Side-chain swaps in a minibinder against ribosomal protein uS11

This site on small ribosomal subunit protein uS11 posed a mixed chemical problem. A strand edge offered backbone hydrogen bonds beside a tryptophan and several aliphatic side chains, with serines, histidines and lysines around them. A binder had to cover the greasy parts without leaving polar groups buried and unpaired.

Target sequence: MAKTNNAKTVSTSEKKRKQKKFNIQKAQAHIHASFNNTIITITNEKGEAITWSSGGALGYKGSKKSTPFVAQQAAASCAKILKDYGVQEISIFVKGLGPGREAAIRGIQGTGLAVLSIKDVTSAPHNGCRAPRAPRK

Starting binder, 85 residues: SAEEVFEFLRARLGNERHYEAFKRFLRREIAAGEIEAMIHGGDPVFSFRNARALRGFERGMKEALADDPEMLRDFEEMMRDVHSQ

This is the structural model for those sequences.
């Protein structure tokens, strides 16, 4: 069969993309733990997002969307990917009081990254809209 | 694989026309290596090579979540915190 044309003319740039150009030693983990969702976004020190995951919001329906177990798994997955990028240190910023909050923090801590700090940045967004707790009666 | 992620997203976000545009964007960016997407721990995980790829993902996700206001709000708040550096 003549399927072997010039497939191997792959330029010397076939370095397999094993380098994502993420030469990052330190990263930031932004955890948003609402009552319905746990979202994890990893950024570099400049705040540019590197990795995003939704700990259950997109993977599960109903009451399982933000369980602590799912949040821990999502956070650990993101952190393991960061270790593959060469990240060694991480600062955690947590927002919200949802059930996945502490589990996500533990998921990151359990991956062996050096946790430089954990800061609670829960603030302002609840000021403006706390009242519309939707009277579902 | 990218196809597994697309099926995952379709099952969660529906078959809206907004989602089709988002899927087309993701397919293009994944083929170009600007976004990596996989299923890990039962959830999609996305990695972005640059800010342009992130912005496109953000826009597509906002449109795809238009019918889920709680998730949209959480997503937008997270992205606002990320961008506020």
């Amino acid at each position: 069969m003549a399927k072997t044309n010039n497939a191997k003319t792959v330029s010397t740039s076939e370095k397999k993309r094993k380098q994502k150009k993420f030469n990052i030693q330190k990263a930031q983990a932004h955890i948003h733990a609402s009552f319905n969702n746990t979202i994890i976004t990893i950024t570099n020190e400049k705040g540019e997002a590197i990795t995003w995951s939704s700990g259950g919001a997109l993977g599960y329906k109903g009451s399982k969307k933000s369980t602590p177990f799912v949040a821990q798994q999502a956070a650990a997955s993101c952190a393991k990917i960061l270790k593959d990028y060469g990240v060694q240190e991480i600062s955690i910023f947590v927002k919200g009081l949802g059930p996945g909050r502490e589990a996500a923090i533990r998921g990151i801590q359990g991956t062996g990254l050096a946790v430089l700090s954990i800061k609670d940045v829960t603030s302002a967004p609840h000021n403006g809209c706390r009242a519309p707790r939707a009277p579902r009666k | 694989s990218a196809e597994e992620v697309f099926e995952f997203l379709r099952a969660r976000l529906g078959n809206e026309r907004h989602y089709e545009a988002f899927k087309r964007f993701l397919r293009r960016e994944i083929a170009a290596g600007e976004i990596e997407a996989m299923i890990h721990g039962g959830d999609p995980v996305f990695s972005f090579r640059n800010a342009r790829a992130l912005r496109g993902f953000e826009r597509g996700m906002k449109e795809a979540l238009a019918d889920d206001p709680e998730m949209l709000r959480d997503f937008e708040e997270m992205m606002r915190d990320v961008h506020s550096q």

All structures and outcomes here were computed, and none came from an assay. Each mutant was built on the template, meaning the best design up to that point, and every swap was in the binder.

1. F8->S/D43->L came out about level with the template in predicted binding. F8 had packed against target L58 and G59, whereas serine hydrogen-bonded to the L58 backbone. Position 43 made the opposite trade, giving up a hydrogen bond to target G56 for packing on G55, Y60 and A74. The effects may have cancelled, and the template stayed.

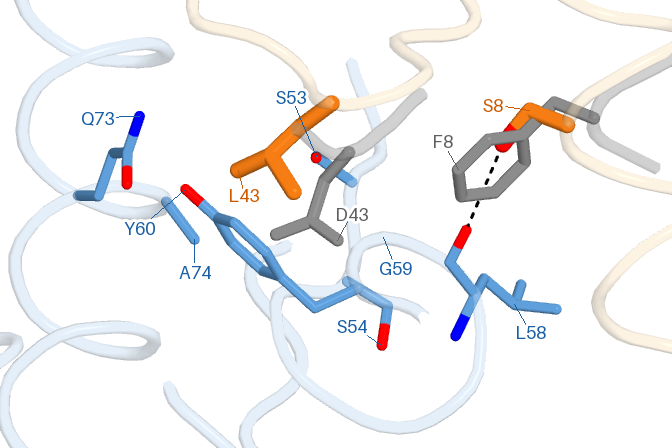
F8->S/D43->L near target L58, G59, Y60 and A74, with old side chains gray, new ones orange and target residues blue. Here and below, any dashes link polar atoms that lie close in one sampled model; the text follows the consensus of the predictions, so the two can differ.

2. F48->W/D74->Q was predicted to bind far less tightly than the template. F48 had paired backbones with target I50 and leaned on W52, while D74 had hydrogen-bonded to target H32, S34 and N37. The mutant gave no reliable pose. Either larger side chain may have been a poor fit, and both were dropped.

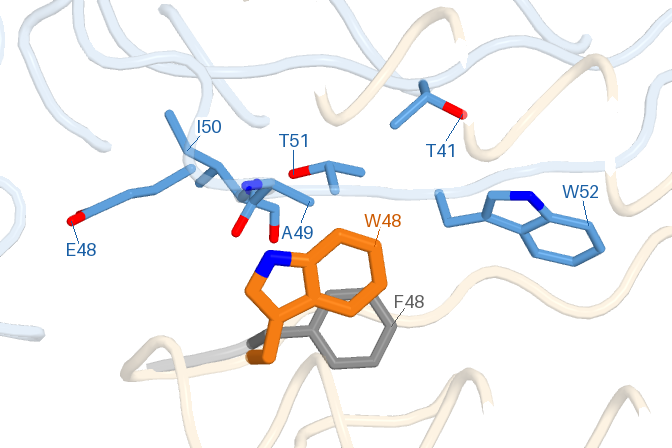
F48->W laid onto the template's pose, beside target A49, I50, T51 and W52.

3. With R12->W/G41->V, predicted affinity fell steeply. R12 had lain against target L58 and G59, bonding to the G59 backbone, and G41 had only grazed target S77. This mutant could not be placed with confidence either. Losing arginine's bond or the loop glycine's flexibility could have been responsible, and neither swap was kept.

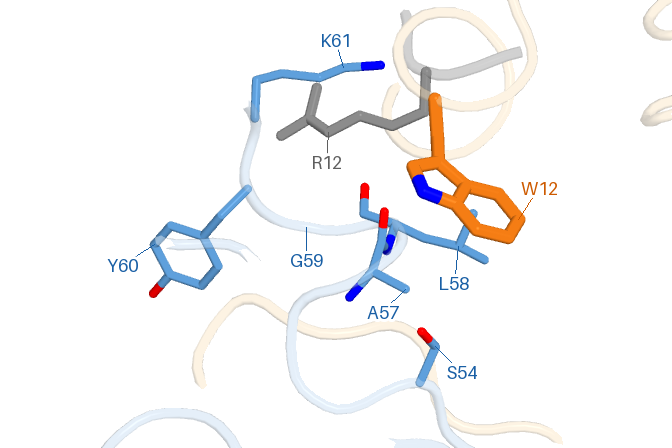
R12->W laid onto the template's pose, near target L58, G59 and Y60.

4. D43->N/L54->F was modelled to associate far more readily and became the template. D43 had bonded to the backbone of target G56, while neutral N43 bonded to that of V70 and packed on A74. F54 sat on target A49, as leucine had. The amide's hydrogen-bond donor or the broader ring may have helped, but neither was tested alone.

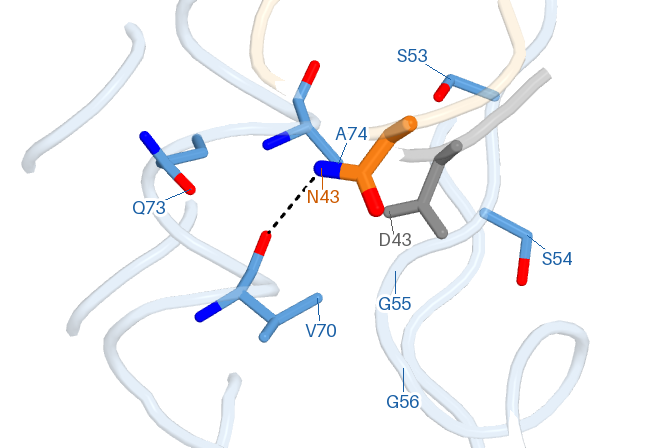
D43->N among target G56, V70 and A74.

5. In E70->L/D74->P, predicted recognition of the target was poorer, so the template stood. Leucine lost the hydrogen bond from E70 to target N36. Proline merely rested on target S34, where aspartate had bonded to H32, S34 and N37, and it probably strained the binder's fourth helix too.

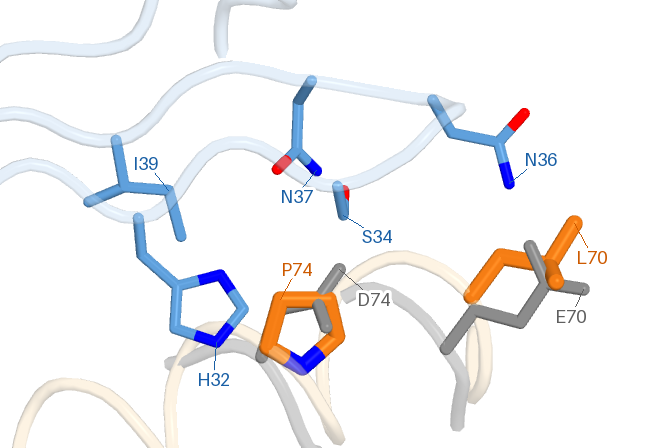
E70->L/D74->P facing target H32, S34, N36 and N37.

6. Introducing H40->D/M78->A increased predicted affinity, and both swaps were carried forward. Like histidine, D40 hydrogen-bonded to target S77, but it exchanged packing on I81 for a salt bridge to K80. A78 still touched target H32 and I39, though it lacked methionine's reach to T41 and W52. The charge pair was a plausible cause, as was relief of crowding at 78.

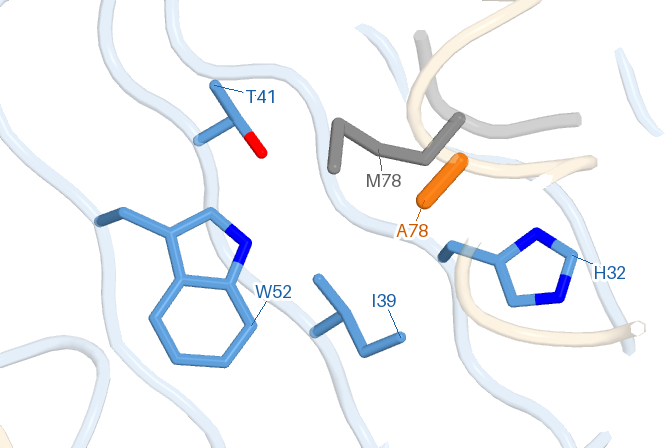
M78->A beside target H32, I39, T41 and W52.

7. F48->L/Q85->N ranked below the template in predicted binding and was set aside. L48 preserved the backbone pairing with target I50 but lost the ring's packing on A49, T51 and W52. The shorter N85 no longer held on to target H30. Both swaps probably left less surface covered.

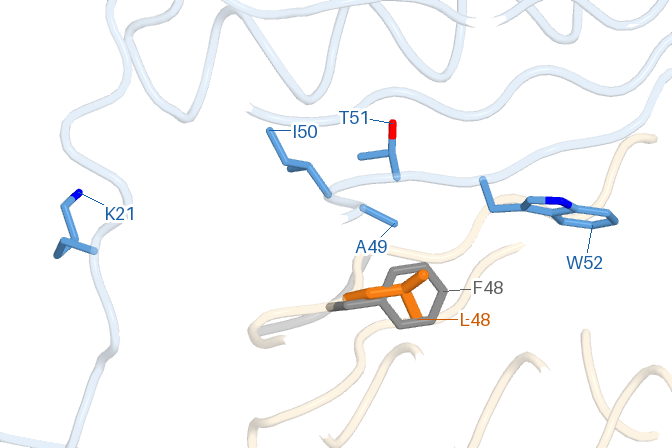
F48->L next to target A49, I50, T51 and W52.

8. G14->K/D68->N was expected to bind more tightly and took over as the template. D68 had only brushed target G59 and Y60, whereas N68 hydrogen-bonded to the L58 backbone. G14 had skimmed target K61, and K14 found no lasting partner. The new bond was the visible gain, although that did not establish it as the cause.

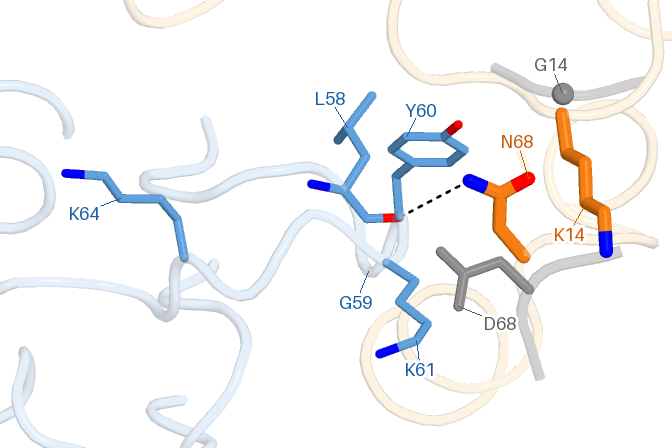
G14->K/D68->N near target L58, G59, Y60 and K61.

9. With P44->I/N68->D, predicted affinity stayed about where it was, and the template was retained. I44 kept proline's backbone bond to target S53 and added packing and backbone pairing with G59. Restoring D68 removed the bond to target L58. Either the gain offset the loss, or that bond mattered little.

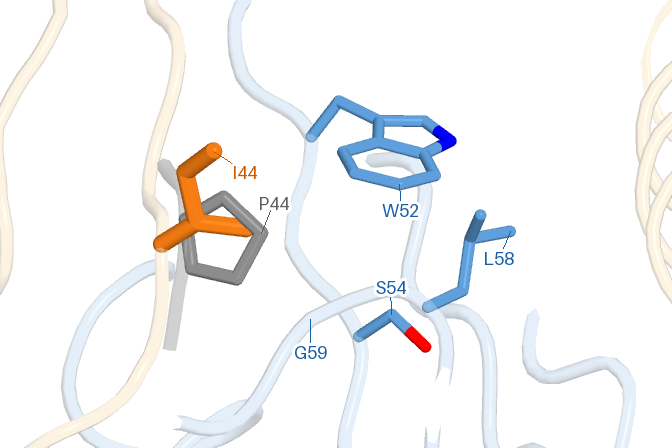
P44->I beside target S54, L58 and G59.

10. F48->I/E70->D was modelled to associate less readily and was dropped. Isoleucine held the backbone pairing with target I50 but none of the ring's packing from A49 through W52. D70, one methylene shorter than glutamate, lost the hydrogen bond to target N36. Similar chemistry apparently could not make up for shorter reach.

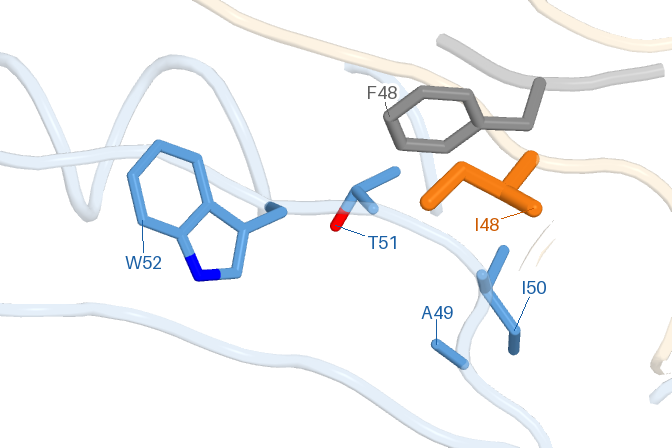
F48->I alongside target A49, I50, T51 and W52.

11. In D40->W/D74->Y, computed recognition was poorer, and neither swap survived. W40 lay across target S77, K80 and I81 but gave up the salt bridge and hydrogen bond. Y74 replaced aspartate's bonds to target S34 and N37 with bonds to the backbone there and at H32 and A33, and packed more widely. The extra contact seemingly did not repay the loss of the carboxylates.

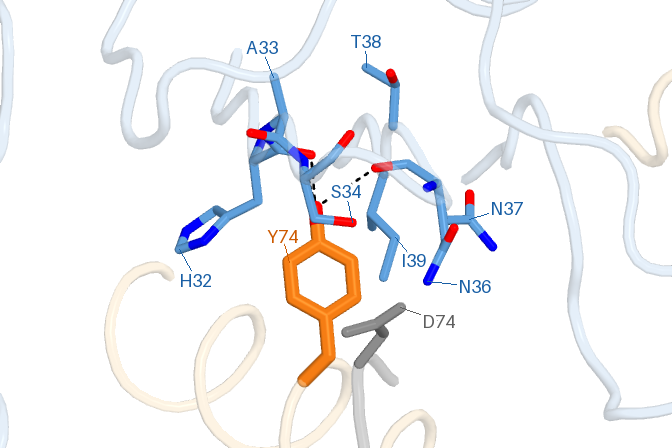
D74->Y among target H32, A33, S34, N37 and I39.

12. Introducing M38->Y/P44->Q decreased predicted affinity, leaving the template in place. Methionine had packed on target I81, which tyrosine hardly reached. Q44 kept the bond to target S53 and added backbone contacts at L58 and G59, while binder M71 lost target N37 and I39. The missing packing may have outweighed the new bonds.

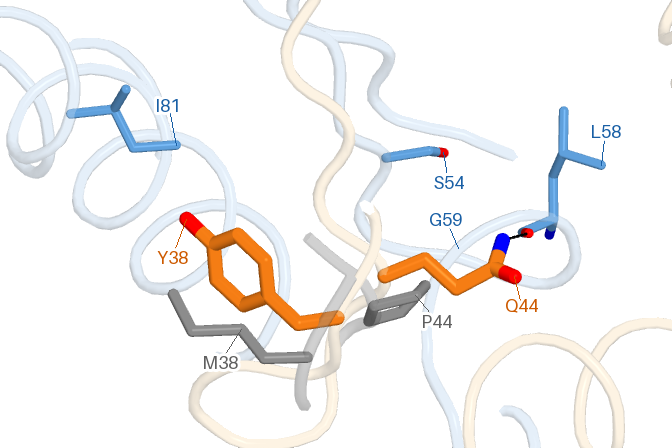
M38->Y/P44->Q near target L58, G59 and I81.

13. P44->L/S47->V ranked about level with the template in predicted binding and was not adopted. L44 made the same backbone bond to target S53 as proline. V47 packed against target T51, I81 and Y85, which serine had scarcely met, yet the added contact brought no clear benefit.

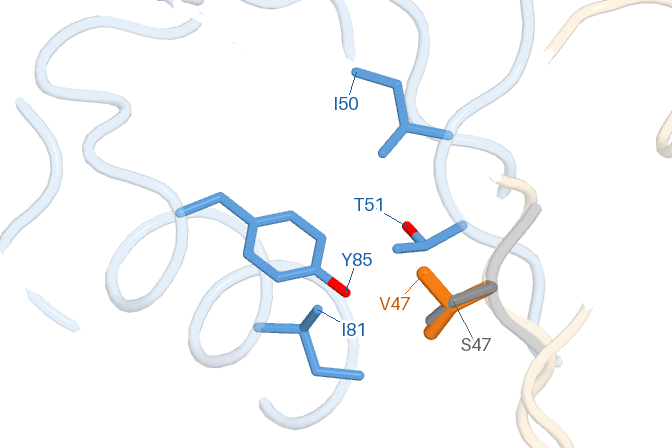
S47->V facing target T51, I81 and Y85.

14. F8->W/F48->V was expected to bind less tightly, so the template held. W8 rested on target L58 as phenylalanine had. V48 kept its contacts with target I50 but lost A49, T51 and W52. As with leucine and isoleucine, the missing ring at 48 was the likelier culprit.

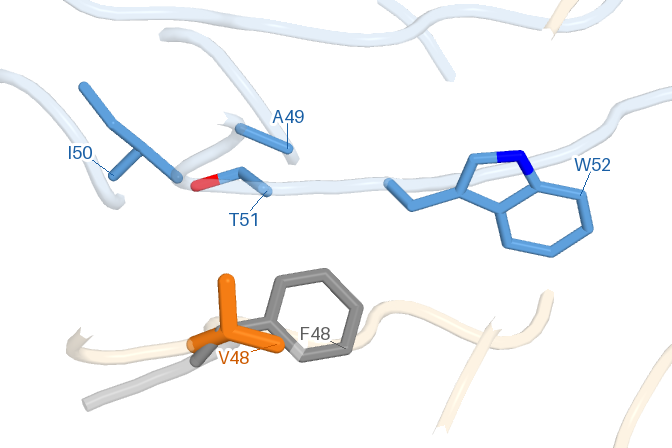
F48->V beside target A49, I50, T51 and W52.

15. With V45->F/D81->P, predicted affinity fell, and the pair was discarded. Valine had made only glancing contact, whereas F45 packed on target S53, A74, S77, C78 and I81. P81 touched target H30 but lost aspartate's salt bridge to K95. That loss, or another proline in the fourth helix, may have masked any gain from the ring.

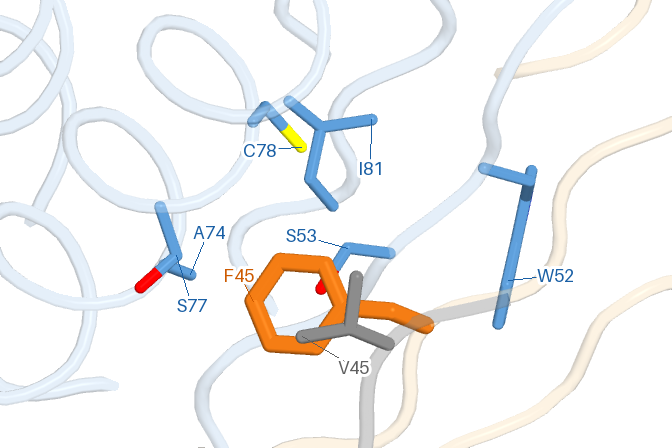
V45->F among target S53, A74, S77, C78 and I81.

16. F54->I/E77->K was modelled to associate less readily and was not kept. Position 54 still packed on target A49 and position 77 on target H32, so the contacts did not explain the result. A smaller side chain at 54, or a positive charge facing a lysine-rich target, could have contributed.

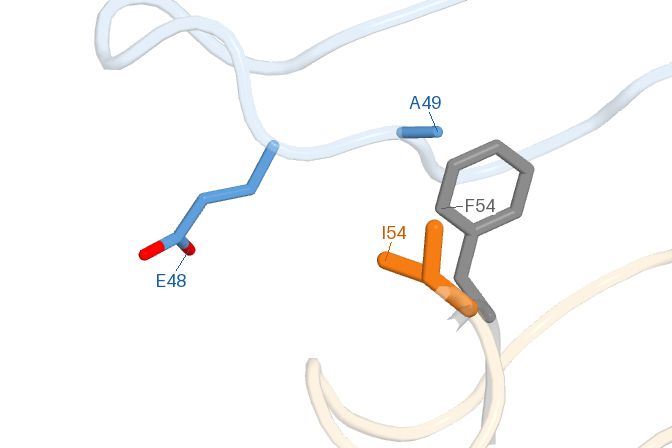
F54->I next to target E48 and A49.

17. In P44->I/R49->A, predicted recognition was about equal to the template's, and nothing was carried forward. I44 retained the backbone bond to target S53, this time without pairing with G59. R49 had only skirted target K21 and F22, so alanine, still grazing K21, probably had little to lose.

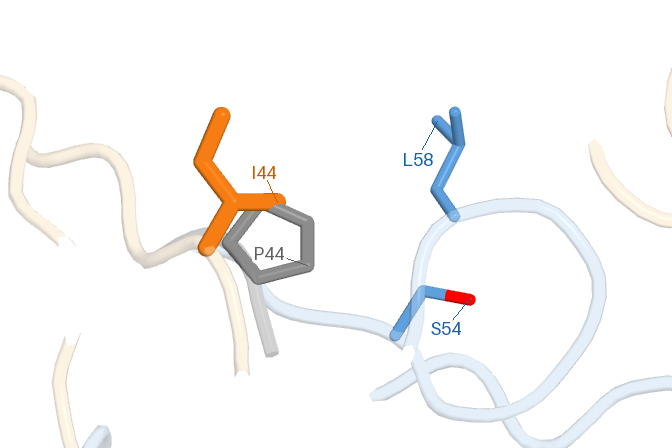
P44->I near target S54 and L58.

The best design overall was mutant 8, which carried G14->K/H40->D/D43->N/L54->F/D68->N/M78->A and was predicted to bind far better than the start.

Final binder: SAEEVFEFLRARLKNERHYEAFKRFLRREIAAGEIEAMIDGGNPVFSFRNARAFRGFERGMKEALADNPEMLRDFEEAMRDVHSQ

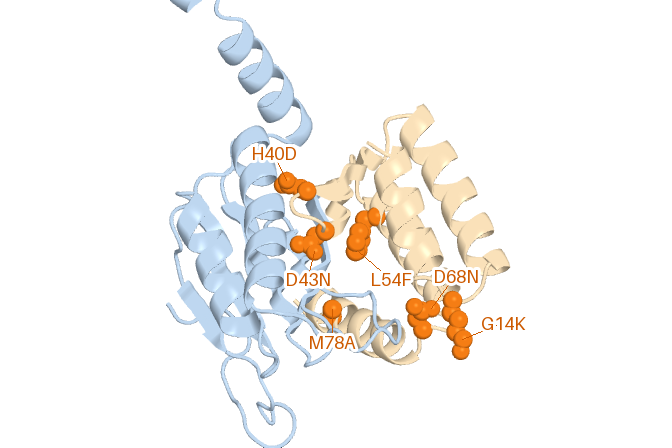
The final complex, with the target pale blue, the binder pale orange and side chains that differ from the start as orange spheres.

The predictions favored a binder that paired its strand with target I50 and W52 through F48 and F46, then surrounded the tryptophan with its own F57, M61, M71 and F75. Phenylalanine looked best at 48, since every mutant with a larger or aliphatic residue there fared worse, although each carried a second swap. The favored design also placed F54 on target A49, M38 on target I81, and F8 and R12 on target L58.

Around that core, the predictions favored well-matched polar groups: acidic D40 and D81 opposite target K80 and K95, E70 and D74 along the target loop from S34 to N37, and amides at 43 and, less certainly, 68 facing target backbone. Binder position 44 tolerated aliphatic replacements, and alanine sufficed at 78. The changes to avoid appeared to be prolines in the fourth helix, bulky residues in place of paired polar ones, and extra packing bought at the price of a salt bridge.